The target is a YjcQ family protein from Eubacteriales, possibly a single domain of it. The site combines a stretch of β-strand with neighboring helices and loops, and the binder is a 79-residue minibinder.

Target sequence: MDFDSKQKVLVAIYMEYQKDIPEMGFIHSQSVGLEWETFVIALSKLENEGLIRGVNFVKGGGKILSAFMDNVMMTPYGLHYVETKLNIQPEKTGLEKMKGISQNVAAWGWSEAKDFAAKVLSEIIQSQAGIK

Starting binder: MVTAEDILKELEKNKIPYKVNKSPISPLGSAIAIESDDPEEIIKFLKEKGLISSEDLEYDEESDTYYFDDGKILIRKLR

Here is the predicted structure of the unmutated complex.
Amino acid sequence: MDFDSKQKVLVAIYMEYQKDIPEMGFIHSQSVGLEWETFVIALSKLENEGLIRGVNFVKGGGKILSAFMDNVMMTPYGLHYVETKLNIQPEKTGLEKMKGISQNVAAWGWSEAKDFAAKVLSEIIQSQAGIK
Amino acid sequence: MVTAEDILKELEKNKIPYKVNKSPISPLGSAIAIESDDPEEIIKFLKEKGLISSEDLEYDEESDTYYFDDGKILIRKLR
Repeated sequence: MDFDSKQKVLVAIYMEYQKDIPEMGFIHSQSVGLEWETFVIALSKLENEGLIRGVNFVKGGGKILSAFMDNVMMTPYGLHYVETKLNIQPEKTGLEKMKGISQNVAAWGWSEAKDFAAKVLSEIIQSQAGIK
Repeated sequence: MVTAEDILKELEKNKIPYKVNKSPISPLGSAIAIESDDPEEIIKFLKEKGLISSEDLEYDEESDTYYFDDGKILIRKLR
């Protein structure tokens, strides 16, 4: 399965979104294996295309200097896009979705996704057991 | 060069209300935002203390955010 830079960022946001309390600041260029400029352009494209909302960019000198991630949300279009691409049933719980992703992610050829998926799955399991 | 730690220390010393937001990201890792109901009061105070200068401080209209240190230190209204 192939992912371009925009899709990599969207899938990372999708995975974090499965948590009851997402922390979108964990989604950084390093966590998806992208250079900074590629990453923030991907964020900008995702928002322009209506796949996410709520990024607040701070710009200077014709560049994106930083981004506030704390209000980032998947849109219904973004959820549909990822769930169609990954063949995920929309009615499954976040835990069920992340278990399925974690079982398949090694075949994606995208090592950062494997580590991120494992982290998110572990956090969901710990949150349900009352351990944070 | 003034650090975020230097700024926060002076705000605490002078009992100026603020909150810290560490959610922003930057090329070198996380950035830090100082948030206040009155960000202009914070800016005025920091200028009066000599911690920042008008030359160093920039403003992004679209985000309503003051910044310096290449966007690693941000000042904006609490939301």

At the outset, binder I25 sits among target H28, W36, F39, A67 and M69. Binder P24, A33, L74 and R76 surround target F68, while binder D60, S63, T65, Y67 and L74 cover target V58. All the complexes here are computed models, so every binding outcome is a prediction, not a measurement. Each round mutates the reference, the best design up to that point.

## Round 1: R79M

R79M is predicted to be neutral. The binder's terminal arginine only grazes target N56, and methionine finds no lasting contact, so the charge seems to contribute little. The starting design remains the reference.

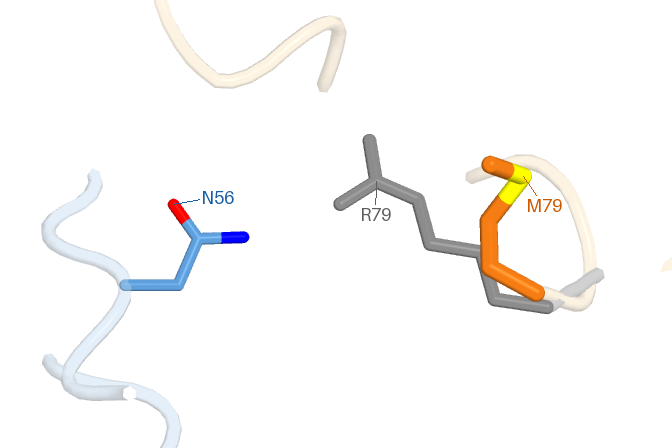
R79M beside target N56, with the old side chain in gray, the new one in orange and target residues in blue. These views use one predicted model apiece and draw its polar contacts as dashes; only those that persist from model to model count as bonds in the text.

## Round 2: L74A

L74A makes the design far less likely to bind, by the model. The leucine reaches from a binder strand to both V58 and F68 of the target, and with alanine there is no reliable placement of the binder. Trimming it probably leaves a gap between those two hydrophobic side chains.

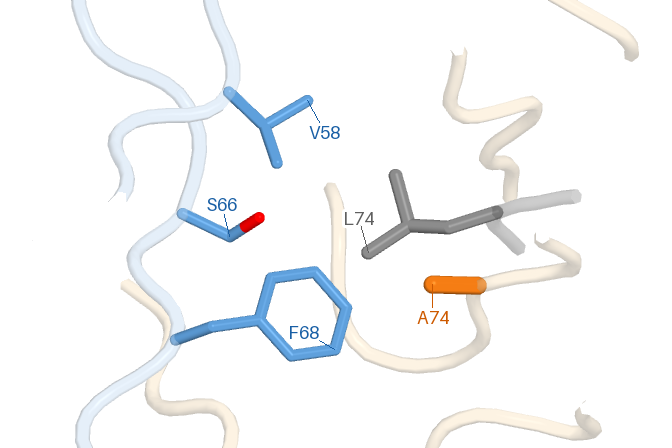
L74A with target V58, S66 and F68.

## Round 3: I25E

I25E ranks worse. The isoleucine touches five target residues and pairs its backbone with target A67, whereas glutamate makes only a backbone hydrogen bond to target W36. Binder P24 also leaves target F68. A carboxylate is costly to bury, which likely makes it a poor occupant of this largely nonpolar pocket.

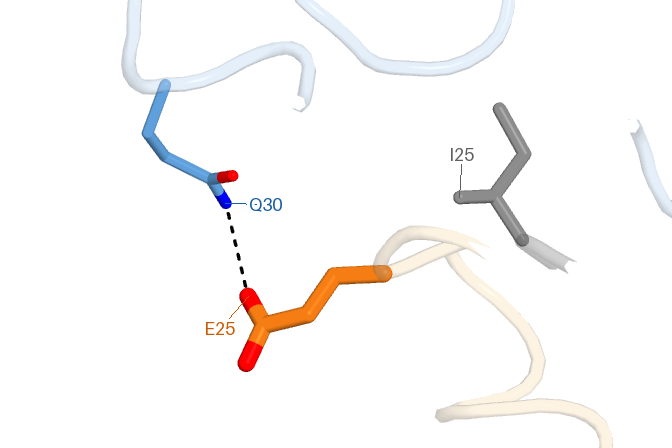
I25E near target Q30, with the old binder laid onto the new pose.

## Round 4: E35D and Y67W

Together, E35D and Y67W are predicted to be strongly deleterious. Binder E35 only brushes target F68, while Y67 lies against target V58 and L65. The variant has no dependable pose. Crowding by the larger indole is plausible, but the two mutations cannot be separated.

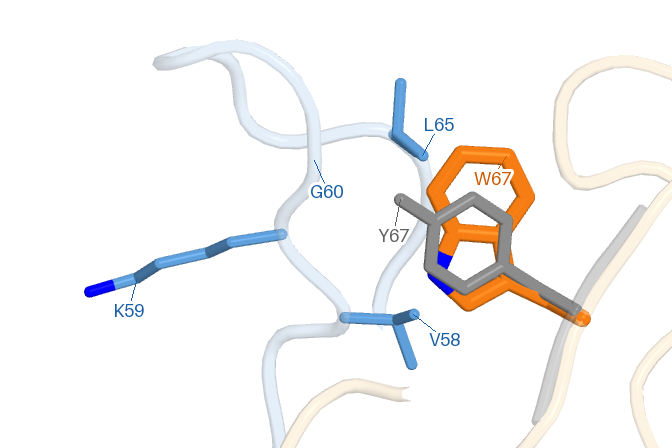
Y67W with target V58, K59, G60 and L65, the variant laid onto the earlier design's pose.

## Round 5: I25F

With I25F, the design is less likely to bind, by the model. Phenylalanine keeps only target W36 of the isoleucine's packing partners, and its backbone no longer pairs with target A67. Hydrophobicity alone appears insufficient: the pocket seems to suit a compact, branched side chain better than a flat ring.

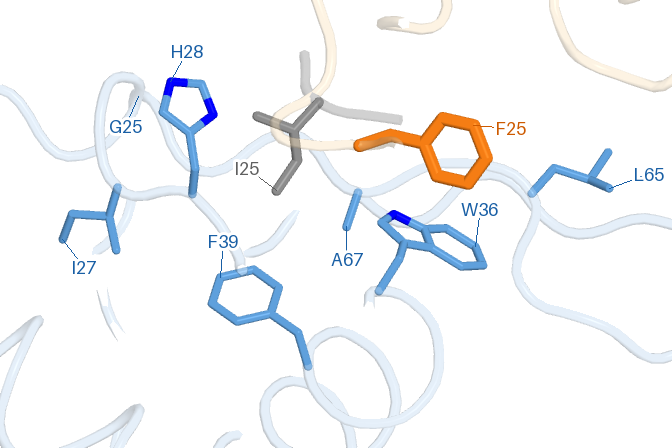
I25F among target residues including H28, W36, F39 and A67.

## Round 6: T65F and L74G

The combination of T65F and L74G ranks far worse. Both original residues rest on target V58, L74 also meets target F68, and the model cannot dock the variant with confidence. Since L74A alone is similarly damaging, losing the leucine could account for this, leaving the effect of F65 unknown.

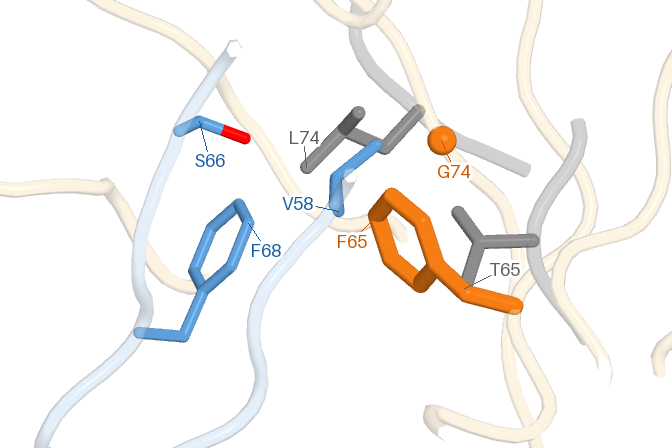
T65F and L74G with target V58, S66 and F68.

## Round 7: D70E

D70E in the binder ranks about level with the reference. Either acid barely reaches target L65 from this loop, so the extra methylene changes little at the interface. The aspartate stays.

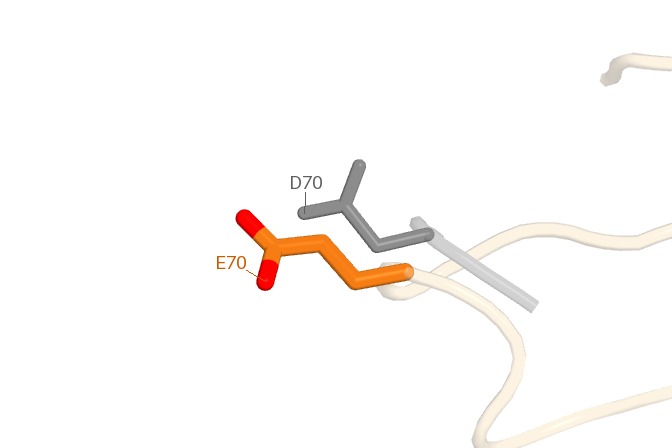
Binder D70E, with no target residue close enough to draw.

## Round 8: A33L and S63A

A33L with S63A is predicted to be deleterious. Leucine still meets target F68, but A63 gives up the serine's contact with target V58. The binder shifts, forming new hydrogen bonds through N21, K22 and S23 while its I25 loses target H28. Extra bulk against F68 may drive the shift, though neither mutation is tested alone.

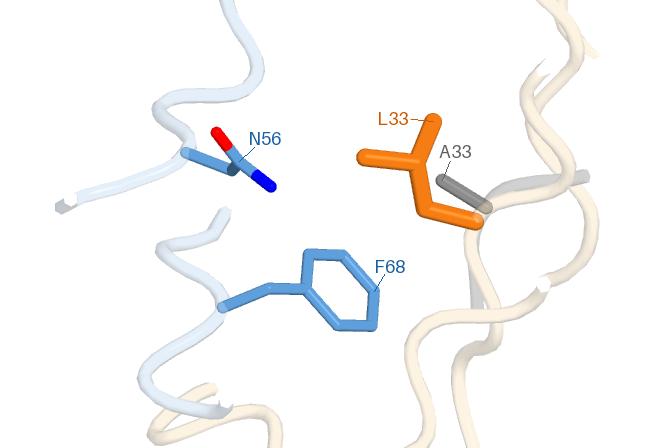
A33L with target N56 and F68, the old binder laid onto the new pose.

## Round 9: Y67V

Y67V is predicted to be beneficial and enters the reference. Tyrosine touches target V58 and L65, while valine keeps only L65. Elsewhere, binder I25 gains packing with target G25 and a backbone hydrogen bond to target S66, and the binder's P27 backbone bonds to target Q30. The smaller, strand-favoring residue may let the binder settle more comfortably.

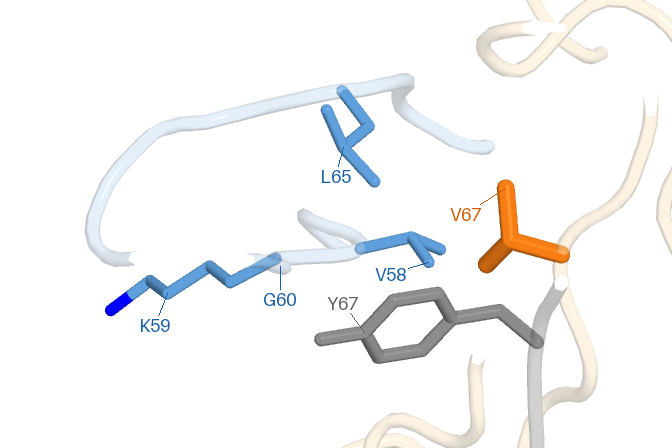
Y67V with target V58, K59, G60 and L65.

## Round 10: S26D

S26D ranks worse than the new reference. Like serine, aspartate only skims target W36 and L65, and it also grazes target S66. Hydrogen bonds from binder N21, I25 and G29 to target D70, S66 and Q30, respectively, disappear. A charge beside this nonpolar surface may unsettle the strand that carries I25.

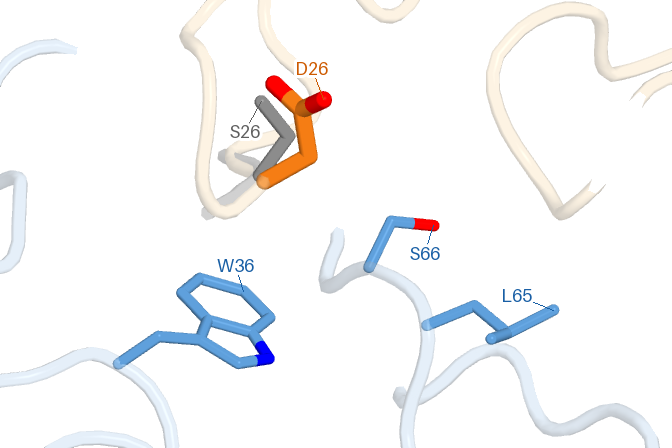
S26D with target W36, L65 and S66.

## Round 11: P27E

P27E is predicted to be neutral and is not kept from this round. Glutamate lies against target W36 as proline does, but the backbone hydrogen bond to target Q30 goes. Binder I25 and G29 also lose hydrogen bonds, while L74 regains target V58, so the changes may roughly cancel.

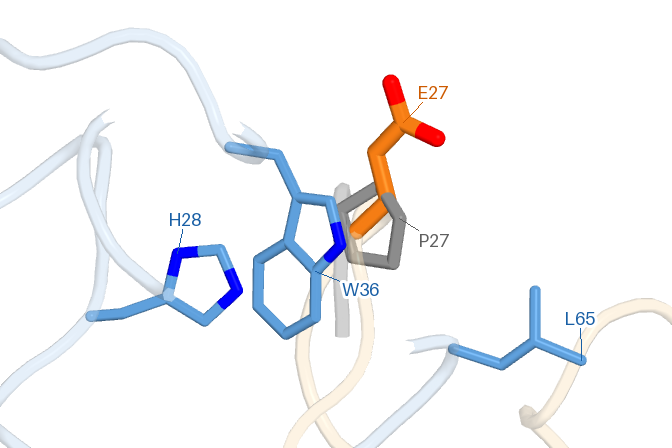
P27E with target H28, W36 and L65.

## Round 12: P27E and R79Q

P27E paired with R79Q is more likely to bind, by the model, and both join the reference. Binder E27 again rests on target W36, and L74 regains target V58. R79 grazes target D70 and N71, whereas Q79 has no persistent partner. Comparison with P27E alone suggests that glutamine helps in this background, but the contacts do not explain why.

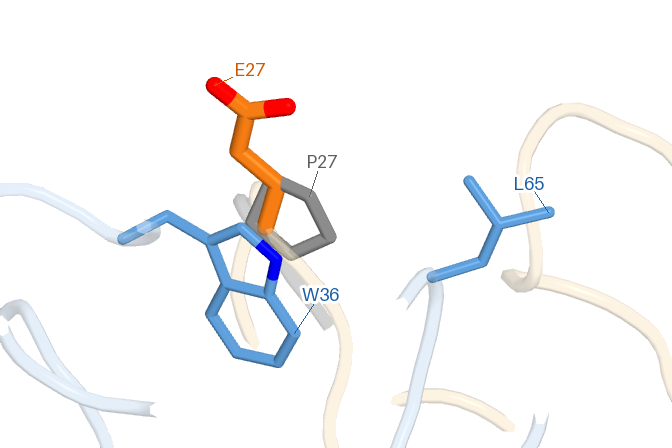
P27E with target W36 and L65.

## Round 13: S30I

S30I is predicted to be deleterious. Neither side chain holds a contact with the target, so the interface offers no explanation. The cause may lie within the binder's own fold.

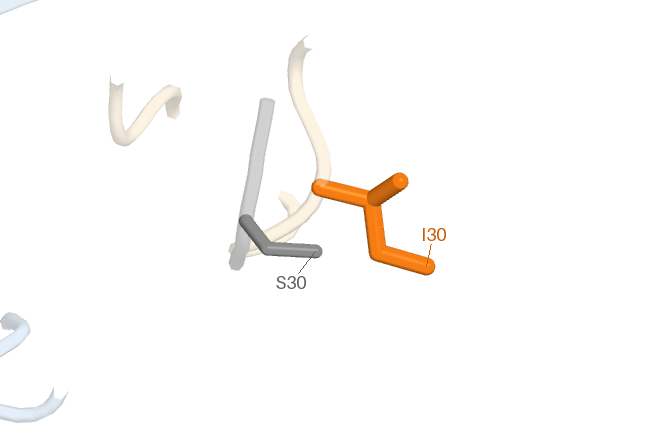
S30I, with no target residue near enough to show.

## Round 14: P24V

P24V ranks better and is carried forward. Valine packs against target F68 just as proline does. Next door, binder S23 trades its hydrogen bond to target D70 for one to target E23 and a backbone pairing with target M69. Valine suits a strand better than proline, which plausibly helps this segment align with the target's backbone.

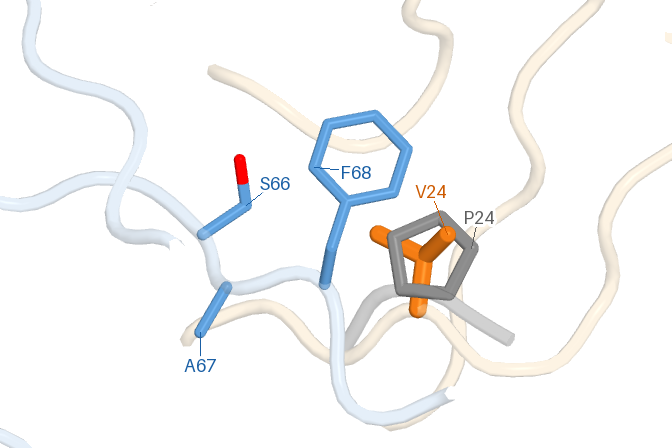
P24V with target S66, A67 and F68.

## Round 15: D60W and T65M

D60W and T65M together leave the design much less likely to bind, by the model. Methionine preserves the threonine's contacts with target V58 and F68. Tryptophan, however, moves to target L65, abandoning the aspartate's hydrogen bond to the backbone of target K59. Binder E62 loses its salt bridge to K59, and binder E58 leaves target G60 and G61. Disruption of this polar network is a likely cause, although M65 may contribute.

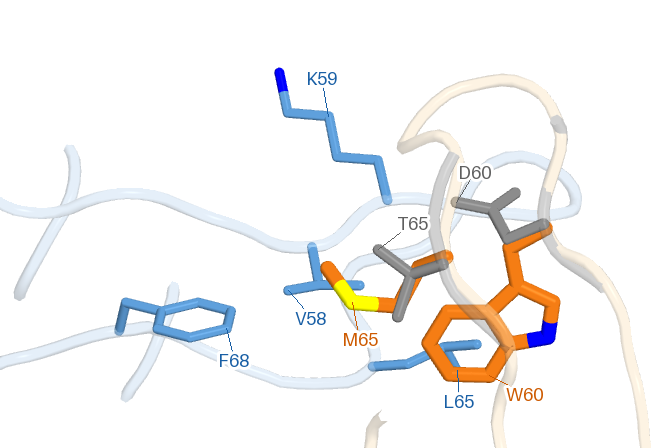
D60W and T65M with target V58, K59, L65 and F68, the old binder laid onto the new pose.

## Round 16: V24L and D60W

V24L with D60W also ranks far worse. Leucine keeps target F68 and adds target S66, while tryptophan spreads over target V58, K59, G60 and L65. Yet the hydrogen bond to the K59 backbone is again lost, as are those from binder E58 and S23. D60W is the common suspect in these two rounds, though it is never tested alone. The added packing does not appear to compensate.

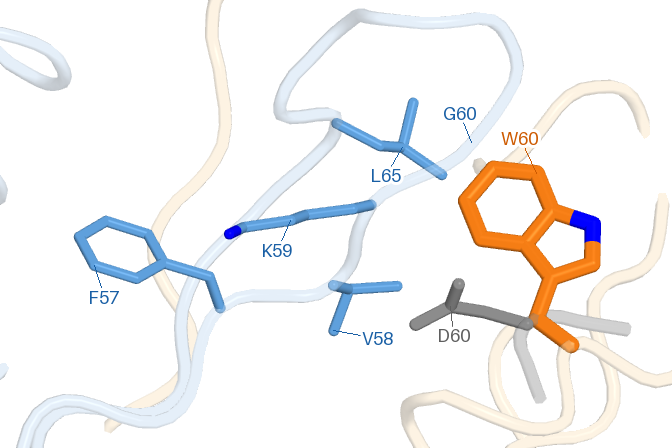
D60W with target F57, V58, K59, G60 and L65.

## Round 17: G71Y

For G71Y, the prediction is deleterious. Glycine scarcely meets the target, whereas tyrosine packs against target L65 and makes a backbone hydrogen bond to target S66. Binder E58, though, loses its hold on target G60 and G61. The ring may disturb that loop, or the binder may need glycine's flexibility here.

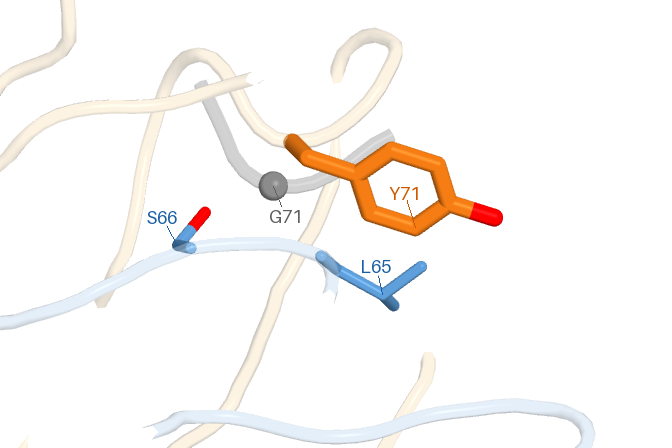
G71Y with target L65 and S66.

## Round 18: A33W

A33W is far less likely to bind, by the model. Both residues contact target F68, and the one evident loss is the hydrogen bond from binder D60 to the backbone of target K59. That hardly explains so large a drop. Together with the A33L variant, it suggests there is little spare room against F68.

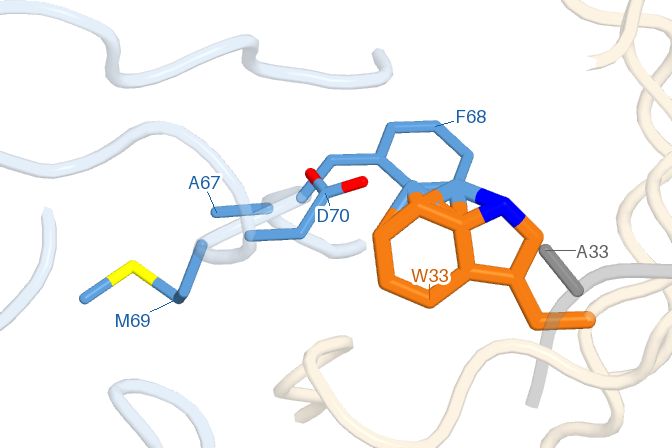
A33W with target A67, F68, M69 and D70.

## What the target wants

The best design is the one from round 14, carrying P24V, P27E, Y67V and R79Q. It ranks far better than the start, and its interface is predicted with confidence.

Final binder: MVTAEDILKELEKNKIPYKVNKSVISELGSAIAIESDDPEEIIKFLKEKGLISSEDLEYDEESDTYVFDDGKILIRKLQ

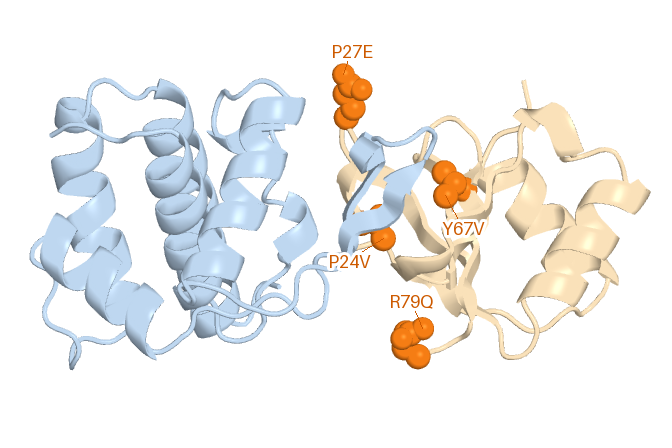
The final complex, with the target in pale blue, the binder in pale orange and the mutated side chains as orange spheres.

The predictions favor a compact, branched hydrophobe at binder position 25, with isoleucine filling the pocket of target G25, H28, W36, F39, A67 and M69. Beside it, they favor valine at 24, in a segment whose backbone pairs with target A67 and M69.

Around target V58 and F68, the model prefers leucine at binder position 74, a small residue at 33 and valine over tyrosine at nearby 67, with binder T65 and R76 completing the packing. At the target's K59 to G61 stretch, it appears to favor polar partners: binder E58 and D60 for backbone hydrogen bonds, and E62 for the salt bridge.

The predictions argue against shrinking binder L74, placing acids at 25 or 26, and putting aromatic bulk at 25, 33, 71 or, probably, 60. They also favor serine over isoleucine at 30, away from the target. Here, a larger side chain that touches more of the target can still rank worse, probably because it disturbs the contacts around it.